User: The target is a PDZ domain of human multiple PDZ domain protein: VAHVSKFSENSGLGISLEATVGHHFIRSVLPEGPVGHSGKLFSGDELLEVNGITLLGENHQDVVNILKELPIEVTMVCCRRT

The starting antibody Fv, with heavy (HC) and light (LC) chains each numbered sequentially, is: VH: EVQLVQSGAEVKKPGESLKISCKGSGYTFTNNWIGWVRQMPGKGLEWMGIINLDDSNTRYSPSFQGQVTISADKSITTAYLQWSSLKASDTAMYYCARRDVEGSGITRFLWGQGTLVTVSS VL: DIVMTQTPLSSPVTLGQPASISCRSSQSLLMEFDTYALSWLQQRPGQPPRLLIYEASKRESGVPDRFSGSGAGTDFTLKISRVEAEDVGVYYCMQLVEVPYTFGGGTKVEIK

This is the structural model for those sequences.
Amino acid sequence: VAHVSKFSENSGLGISLEATVGHHFIRSVLPEGPVGHSGKLFSGDELLEVNGITLLGENHQDVVNILKELPIEVTMVCCRRT
Amino acid sequence: EVQLVQSGAEVKKPGESLKISCKGSGYTFTNNWIGWVRQMPGKGLEWMGIINLDDSNTRYSPSFQGQVTISADKSITTAYLQWSSLKASDTAMYYCARRDVEGSGITRFLWGQGTLVTVSS
Amino acid sequence: DIVMTQTPLSSPVTLGQPASISCRSSQSLLMEFDTYALSWLQQRPGQPPRLLIYEASKRESGVPDRFSGSGAGTDFTLKISRVEAEDVGVYYCMQLVEVPYTFGGGTKVEIK
């Protein structure tokens, strides 16, 4: 779980996502971005929820729309494969 | 007005140490990352690494890991690029760059004026 | 590492004529919100790089509207609609999707 503050209400999280069969993975994290600032999320992590909204099974466009509507304070739930 | 001011040109001999600086001014201290970029004479740009001035969290390009030290002094909003033992191949222009917080911030950089380092025997 | 390939290496242009510079990346530069983390930089002779275009198509403040950026995925283009004497220099594309950040090899624009 990562608690992330965006730089503004309309800013991005500073990540690149990749979708595979309804699963959404972090491809890259900008160190300077909001997610990078948290220090808790990394490339390869699966993004499961944002602010209680489940992402599993959503297509790419729906995930983009969910992320665009996020407030400044975001809670991200991920799992990490080892 | 946001500015990055770098230390002056350096002429050094192989084997000498060197620490050059990049001082930021006119901006907030929040999320302050300073990057370093090398430009060898007549060549293109190479990203060396980046440091967070607040906590000194550092990321190096693999090509520069172990070759230089990037450090910071938060109290004077300054980042440093440091060599323990210079080589002639270190002769280059070195730029610092900072993410511009006024825009989106994640795809923009403000550039310093450059520091020319010349290493010759 | 994402490899950035620029063409041409040199672009001699008659004053007032257009110039077009291509940048191709080895991987998609797509970020969240369907934006591309691709910047174009101008380096005039003897000067530091200057940001011209960010997010593939957005002009930085103070950049003349004769500069435009376009592209998607892995293929990006910088265009100068009418080259002026002050546009002489080397232009670089830069990806900002993942560290290490990487640059194209540069394109020298010069007046013939």

All structures and changes in binding here are predictions, not measurements.

What happens with LC Ser28Tyr and Leu30Ser together?

Model: LC Ser28 and Leu30, in CDR-L1, hydrogen-bond through their backbones to target Arg27 and Ser16, respectively. The pair is predicted to be neutral, so the starting design remains the template. Both bonds survive, probably because neither requires a particular side chain.

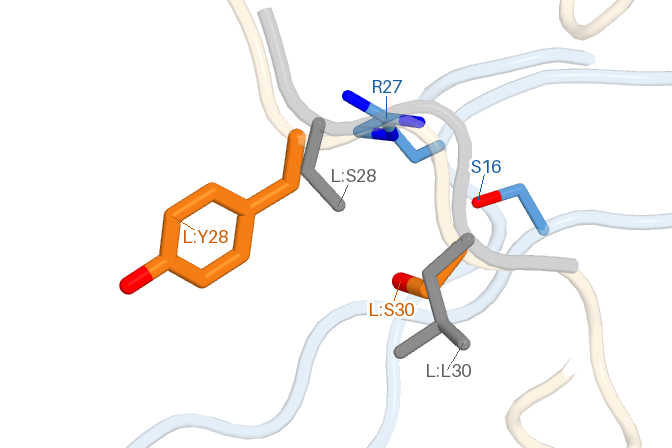
LC Ser28Tyr and Leu30Ser, with old side chains gray, new ones orange, and target Ser16 and Arg27 blue. These views use one predicted model apiece and draw its polar contacts as dashes; some don't hold up in repeat predictions, and the text doesn't count them.

User: What about LC Ser28Gln with Tyr101Phe?

Model: LC Ser28 makes that backbone bond, while LC Tyr101 in CDR-L3 lies against target Leu30 and Glu32 and hydrogen-bonds to the glutamate. Predicted affinity falls, and the mutant is dropped. Its pose is too uncertain to assign contacts. Losing the tyrosine hydroxyl is a plausible cause, but the glutamine could also contribute.

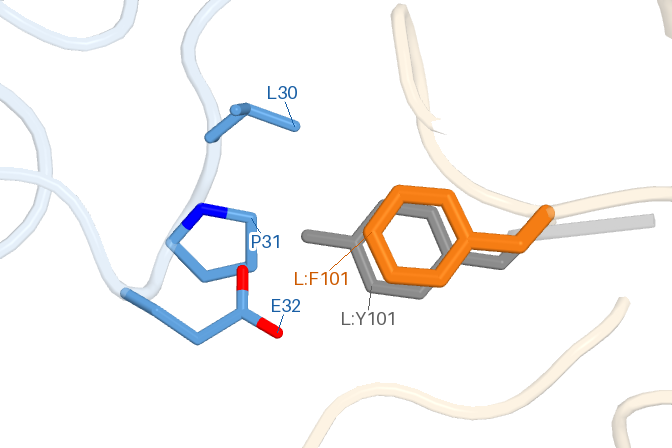
LC Tyr101Phe beside target Leu30, Pro31 and Glu32.

User: And HC Ile50Lys with LC Val97Tyr?

Model: HC Ile50 in CDR-H2 touches target Glu32, and the backbone of LC Val97 hydrogen-bonds to target Ser28. This mutant is predicted to weaken binding greatly, so the template stands. No reliable pose emerges. A buried lysine or a bulky tyrosine might fit poorly, though their effects cannot be separated.

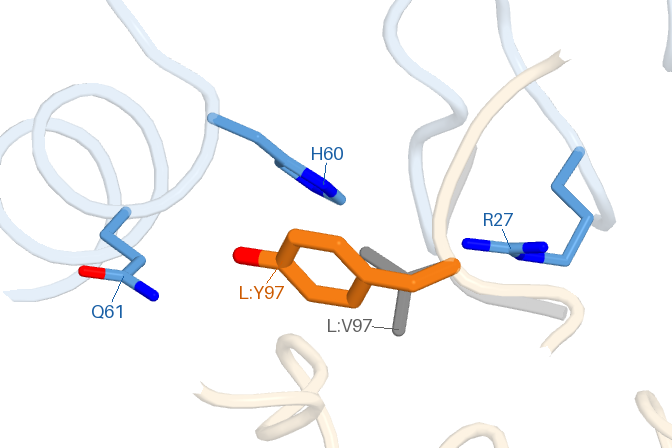
LC Val97Tyr near target Arg27, His60 and Gln61, with the old binder overlaid on the new pose.

User: What does HC Gly105Ala do?

Model: This CDR-H3 glycine has no consistent contact with the target. The mutation is predicted to be beneficial, and the mutant becomes the template. Alanine rests against target Gly12, while HC Asn31 and Trp33 gain hydrogen bonds to target His37. The methyl group may both add contact surface and restrain a flexible loop.

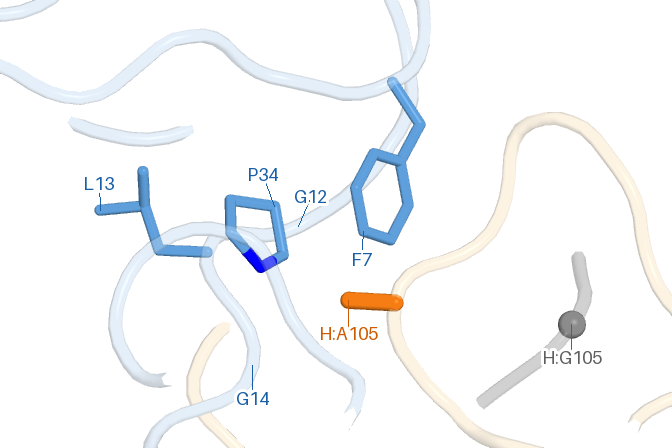
HC Gly105Ala near target Phe7, Gly12 and Leu13, with the old binder overlaid on the new pose.

User: How does LC Asp34Gln compare with that template?

Model: LC Asp34 hydrogen-bonds to target His60. Predicted affinity is about the same, so aspartate stays. Glutamine only grazes target His60, Gln61 and Val64, suggesting that the original bond contributes little.

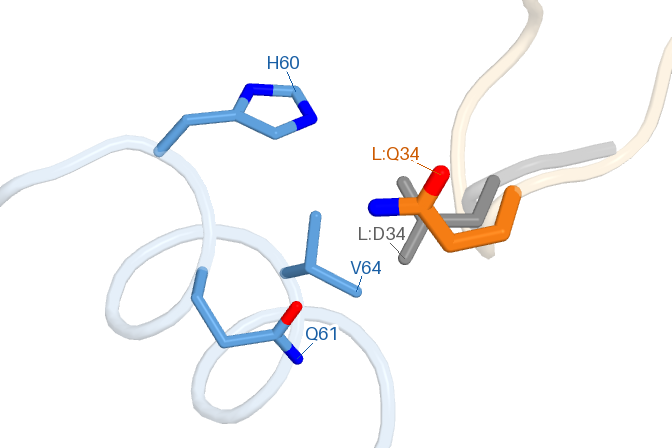
LC Asp34Gln with target His60, Gln61 and Val64.

User: And its neighbor, LC Phe33Asn?

Model: The phenylalanine sits against target Gly12, Leu67 and Lys68. Predicted affinity rises, and the mutation joins the template. Asparagine keeps the contacts with target Gly12 and Lys68. LC Asp34 gains a salt bridge to that lysine and LC Glu32 reaches target Leu17, although hydrogen bonds to target Ser8, Gly14 and Ser16 disappear. Replacing the ring with a polar amide may let the neighboring acidic residues settle more favorably.

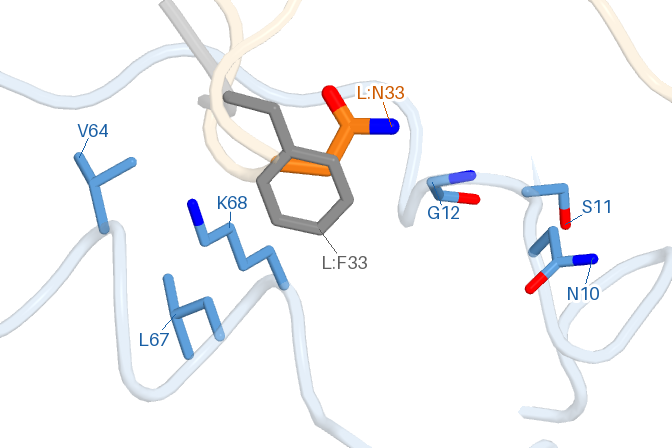
LC Phe33Asn among target Gly12, Val64, Leu67 and Lys68.

User: What about HC Glu102Lys with Gly103Arg?

Model: Neither CDR-H3 residue steadily touches the target. Together the mutations are predicted to be neutral and are not kept. The new side chains find no lasting partner either, which may explain why so large a charge change matters so little.

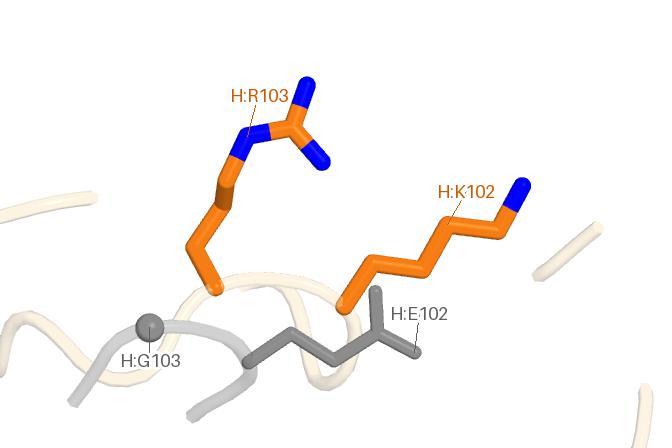
HC Glu102Lys and Gly103Arg, with no target residue close enough to draw.

User: Does HC Ser104Ala change anything?

Model: The serine contacts target Ser11. Predicted affinity holds level, and the template is unchanged. Alanine just brushes target Ser8, Asn10 and Ser11, so the binder's hydroxyl seems dispensable here.

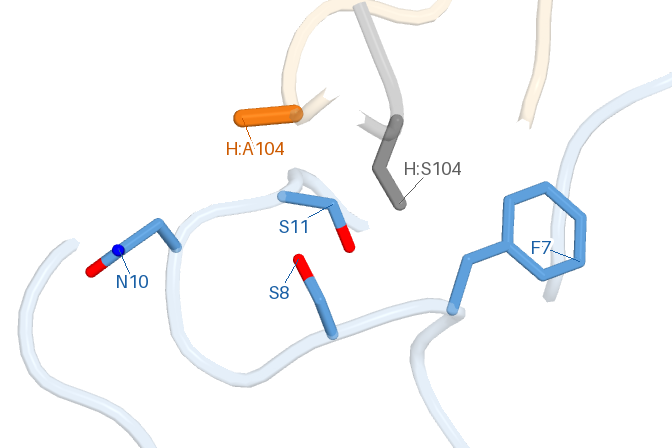
HC Ser104Ala near target Phe7, Ser8, Asn10 and Ser11.

User: What happens with LC Asn33Gln?

Model: LC Asn33 lies against target Gly12 and Lys68. Lengthening it is predicted to be neutral, so asparagine stays. Glutamine touches the same residues. The LC Asp34 salt bridge is lost, while the CDR-H3 backbone gains hydrogen bonds to target Ser8 and Ser11. Either amide appears to suit this position, so the bridge alone is unlikely to explain the advantage over phenylalanine.

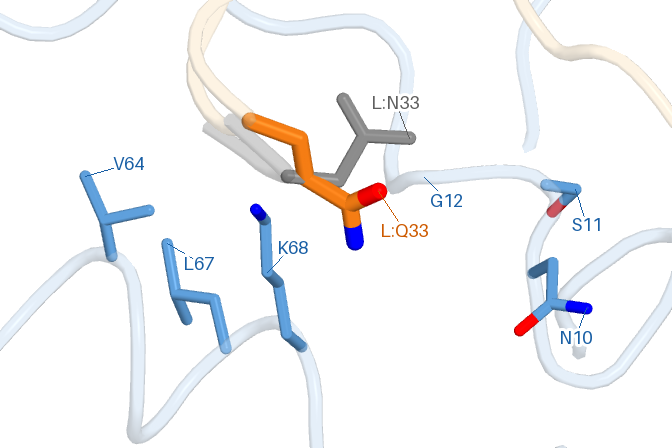
LC Asn33Gln among target Gly12, Val64, Leu67 and Lys68.

User: How about LC Leu96Asp?

Model: This CDR-L3 leucine only skims target Leu30. Predicted affinity is essentially unchanged, and leucine is retained. Aspartate is equally peripheral, which probably explains the tolerance. LC Glu98 forms a salt bridge with target Arg27, without evident net benefit.

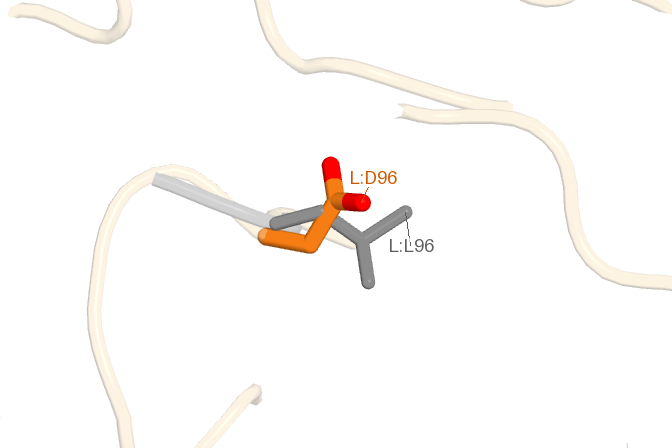
LC Leu96Asp, with no target residue near enough to show.

User: And HC Phe29Ser with Gly103Arg?

Model: Neither HC Phe29 in CDR-H1 nor HC Gly103 has a stable target contact. The combination is predicted to be neutral and is set aside. Neither replacement engages the target. HC Ala105 gains contacts with target Phe7 and Gly12, perhaps offsetting those lost by HC Asn31 and Trp33.

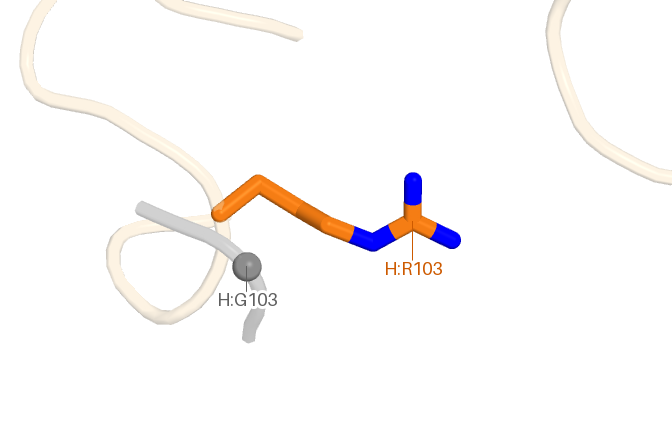
HC Gly103Arg, with no target residue within drawing range.

User: What do HC Asn31His and Arg108Tyr do together?

Model: HC Asn31 in CDR-H1 touches target Phe7 and hydrogen-bonds to the backbone of target Glu32, while HC Arg108 in CDR-H3 has no steady target partner. The pair is predicted to strengthen binding, and both mutations enter the template. Histidine nestles against target Phe7 and His37, tyrosine hydrogen-bonds to target Glu32, and HC Trp33 adds packing against target His37. Ring contacts and the new hydroxyl bond could both help, but this mutant cannot apportion the credit.

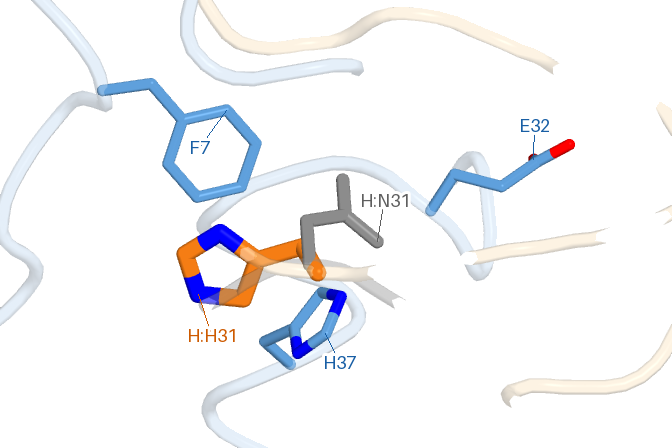
HC Asn31His beside target Phe7, Glu32 and His37.

User: What about HC Gly103Arg alone?

Model: In this template, the glycine makes glancing contact with target Ser11. Predicted affinity is similar, so glycine stays. Arginine again finds no stable partner, suggesting that its side chain has little to offer here.

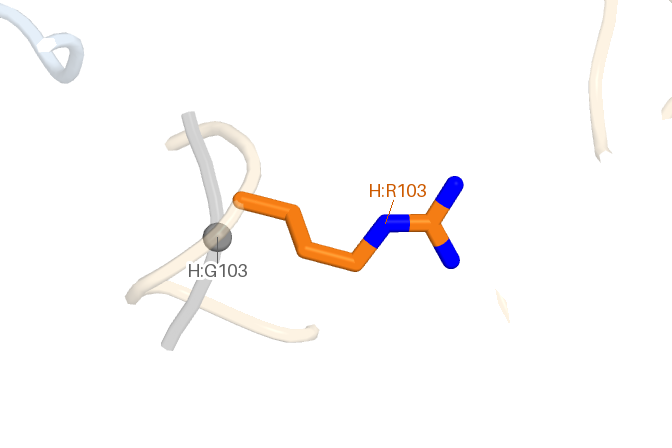
HC Gly103Arg alone, with no target residue close enough to draw.

User: And HC Glu102Lys alone?

Model: The glutamate lightly brushes target Ser8. Reversing its charge is predicted to be neutral, leaving the template as it is. Lysine makes no lasting contact, so charge here seems unimportant. HC Trp33 loses its contacts with target His37 at no apparent net cost.

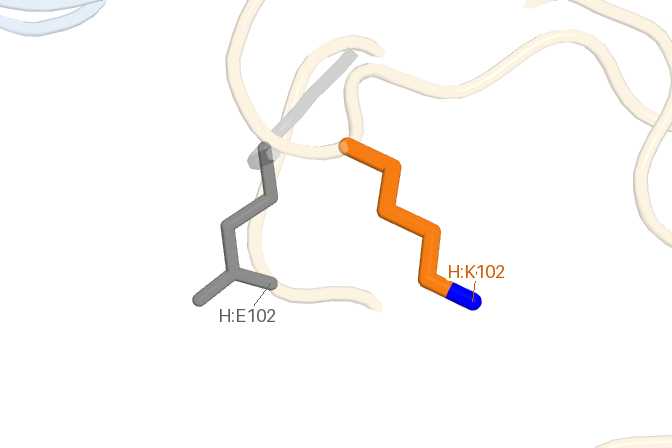
HC Glu102Lys, with the old binder overlaid on the new pose and no target residue near enough to show.

User: How does HC His31Thr fare?

Model: HC His31 rests against target Phe7 and His37. Predicted affinity hardly moves, and histidine is kept. Threonine only grazes target His37, so the ring appears unnecessary. This points toward HC Arg108Tyr as the source of the earlier gain, although histidine and threonine might both improve on asparagine.

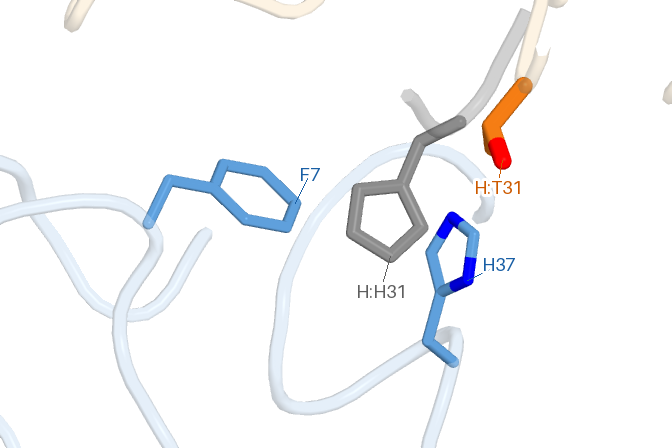
HC His31Thr beside target Phe7 and His37.

User: Which design is best overall?

Model: It carries HC Asn31His, Gly105Ala and Arg108Tyr, plus LC Phe33Asn: VH: EVQLVQSGAEVKKPGESLKISCKGSGYTFTHNWIGWVRQMPGKGLEWMGIINLDDSNTRYSPSFQGQVTISADKSITTAYLQWSSLKASDTAMYYCARRDVEGSAITYFLWGQGTLVTVSS VL: DIVMTQTPLSSPVTLGQPASISCRSSQSLLMENDTYALSWLQQRPGQPPRLLIYEASKRESGVPDRFSGSGAGTDFTLKISRVEAEDVGVYYCMQLVEVPYTFGGGTKVEIK

Its predicted affinity is far higher than the starting design's, and its interface is modelled with moderate confidence.

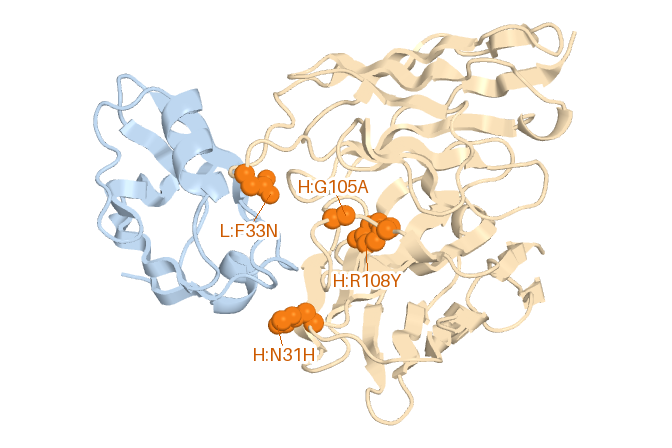
The final complex, with the target pale blue, the binder pale orange and the mutated side chains as orange spheres.

User: What does this target want from a binder?

Model: The predictions favor two main contact regions. In one, LC Met31 and Glu32 lie along target Gly12 to Leu17, with the binder's glutamate hydrogen-bonding to the target backbone. Neither is varied here, so their importance is inferred from the structure. Beside them, LC position 33 prefers a polar amide to phenylalanine.

In the other, the binder surrounds target Leu30, Pro31 and Glu32. HC Trp33, HC Ile50 and LC Val99 supply nonpolar surface, while the target glutamate receives a salt bridge from HC Arg99 and hydrogen bonds from LC Tyr101 and HC Tyr108. Nearby, HC position 31 accepts histidine or threonine. Alanine is favored over glycine at HC position 105, perhaps through loop shape, since its direct contact does not persist in the final model.

Adding positive charge at HC positions 102 and 103 brings no predicted gain. The predictions also argue against removing the LC Tyr101 hydroxyl, or placing lysine at HC position 50 and tyrosine at LC position 97, though these cautions rest on double mutants.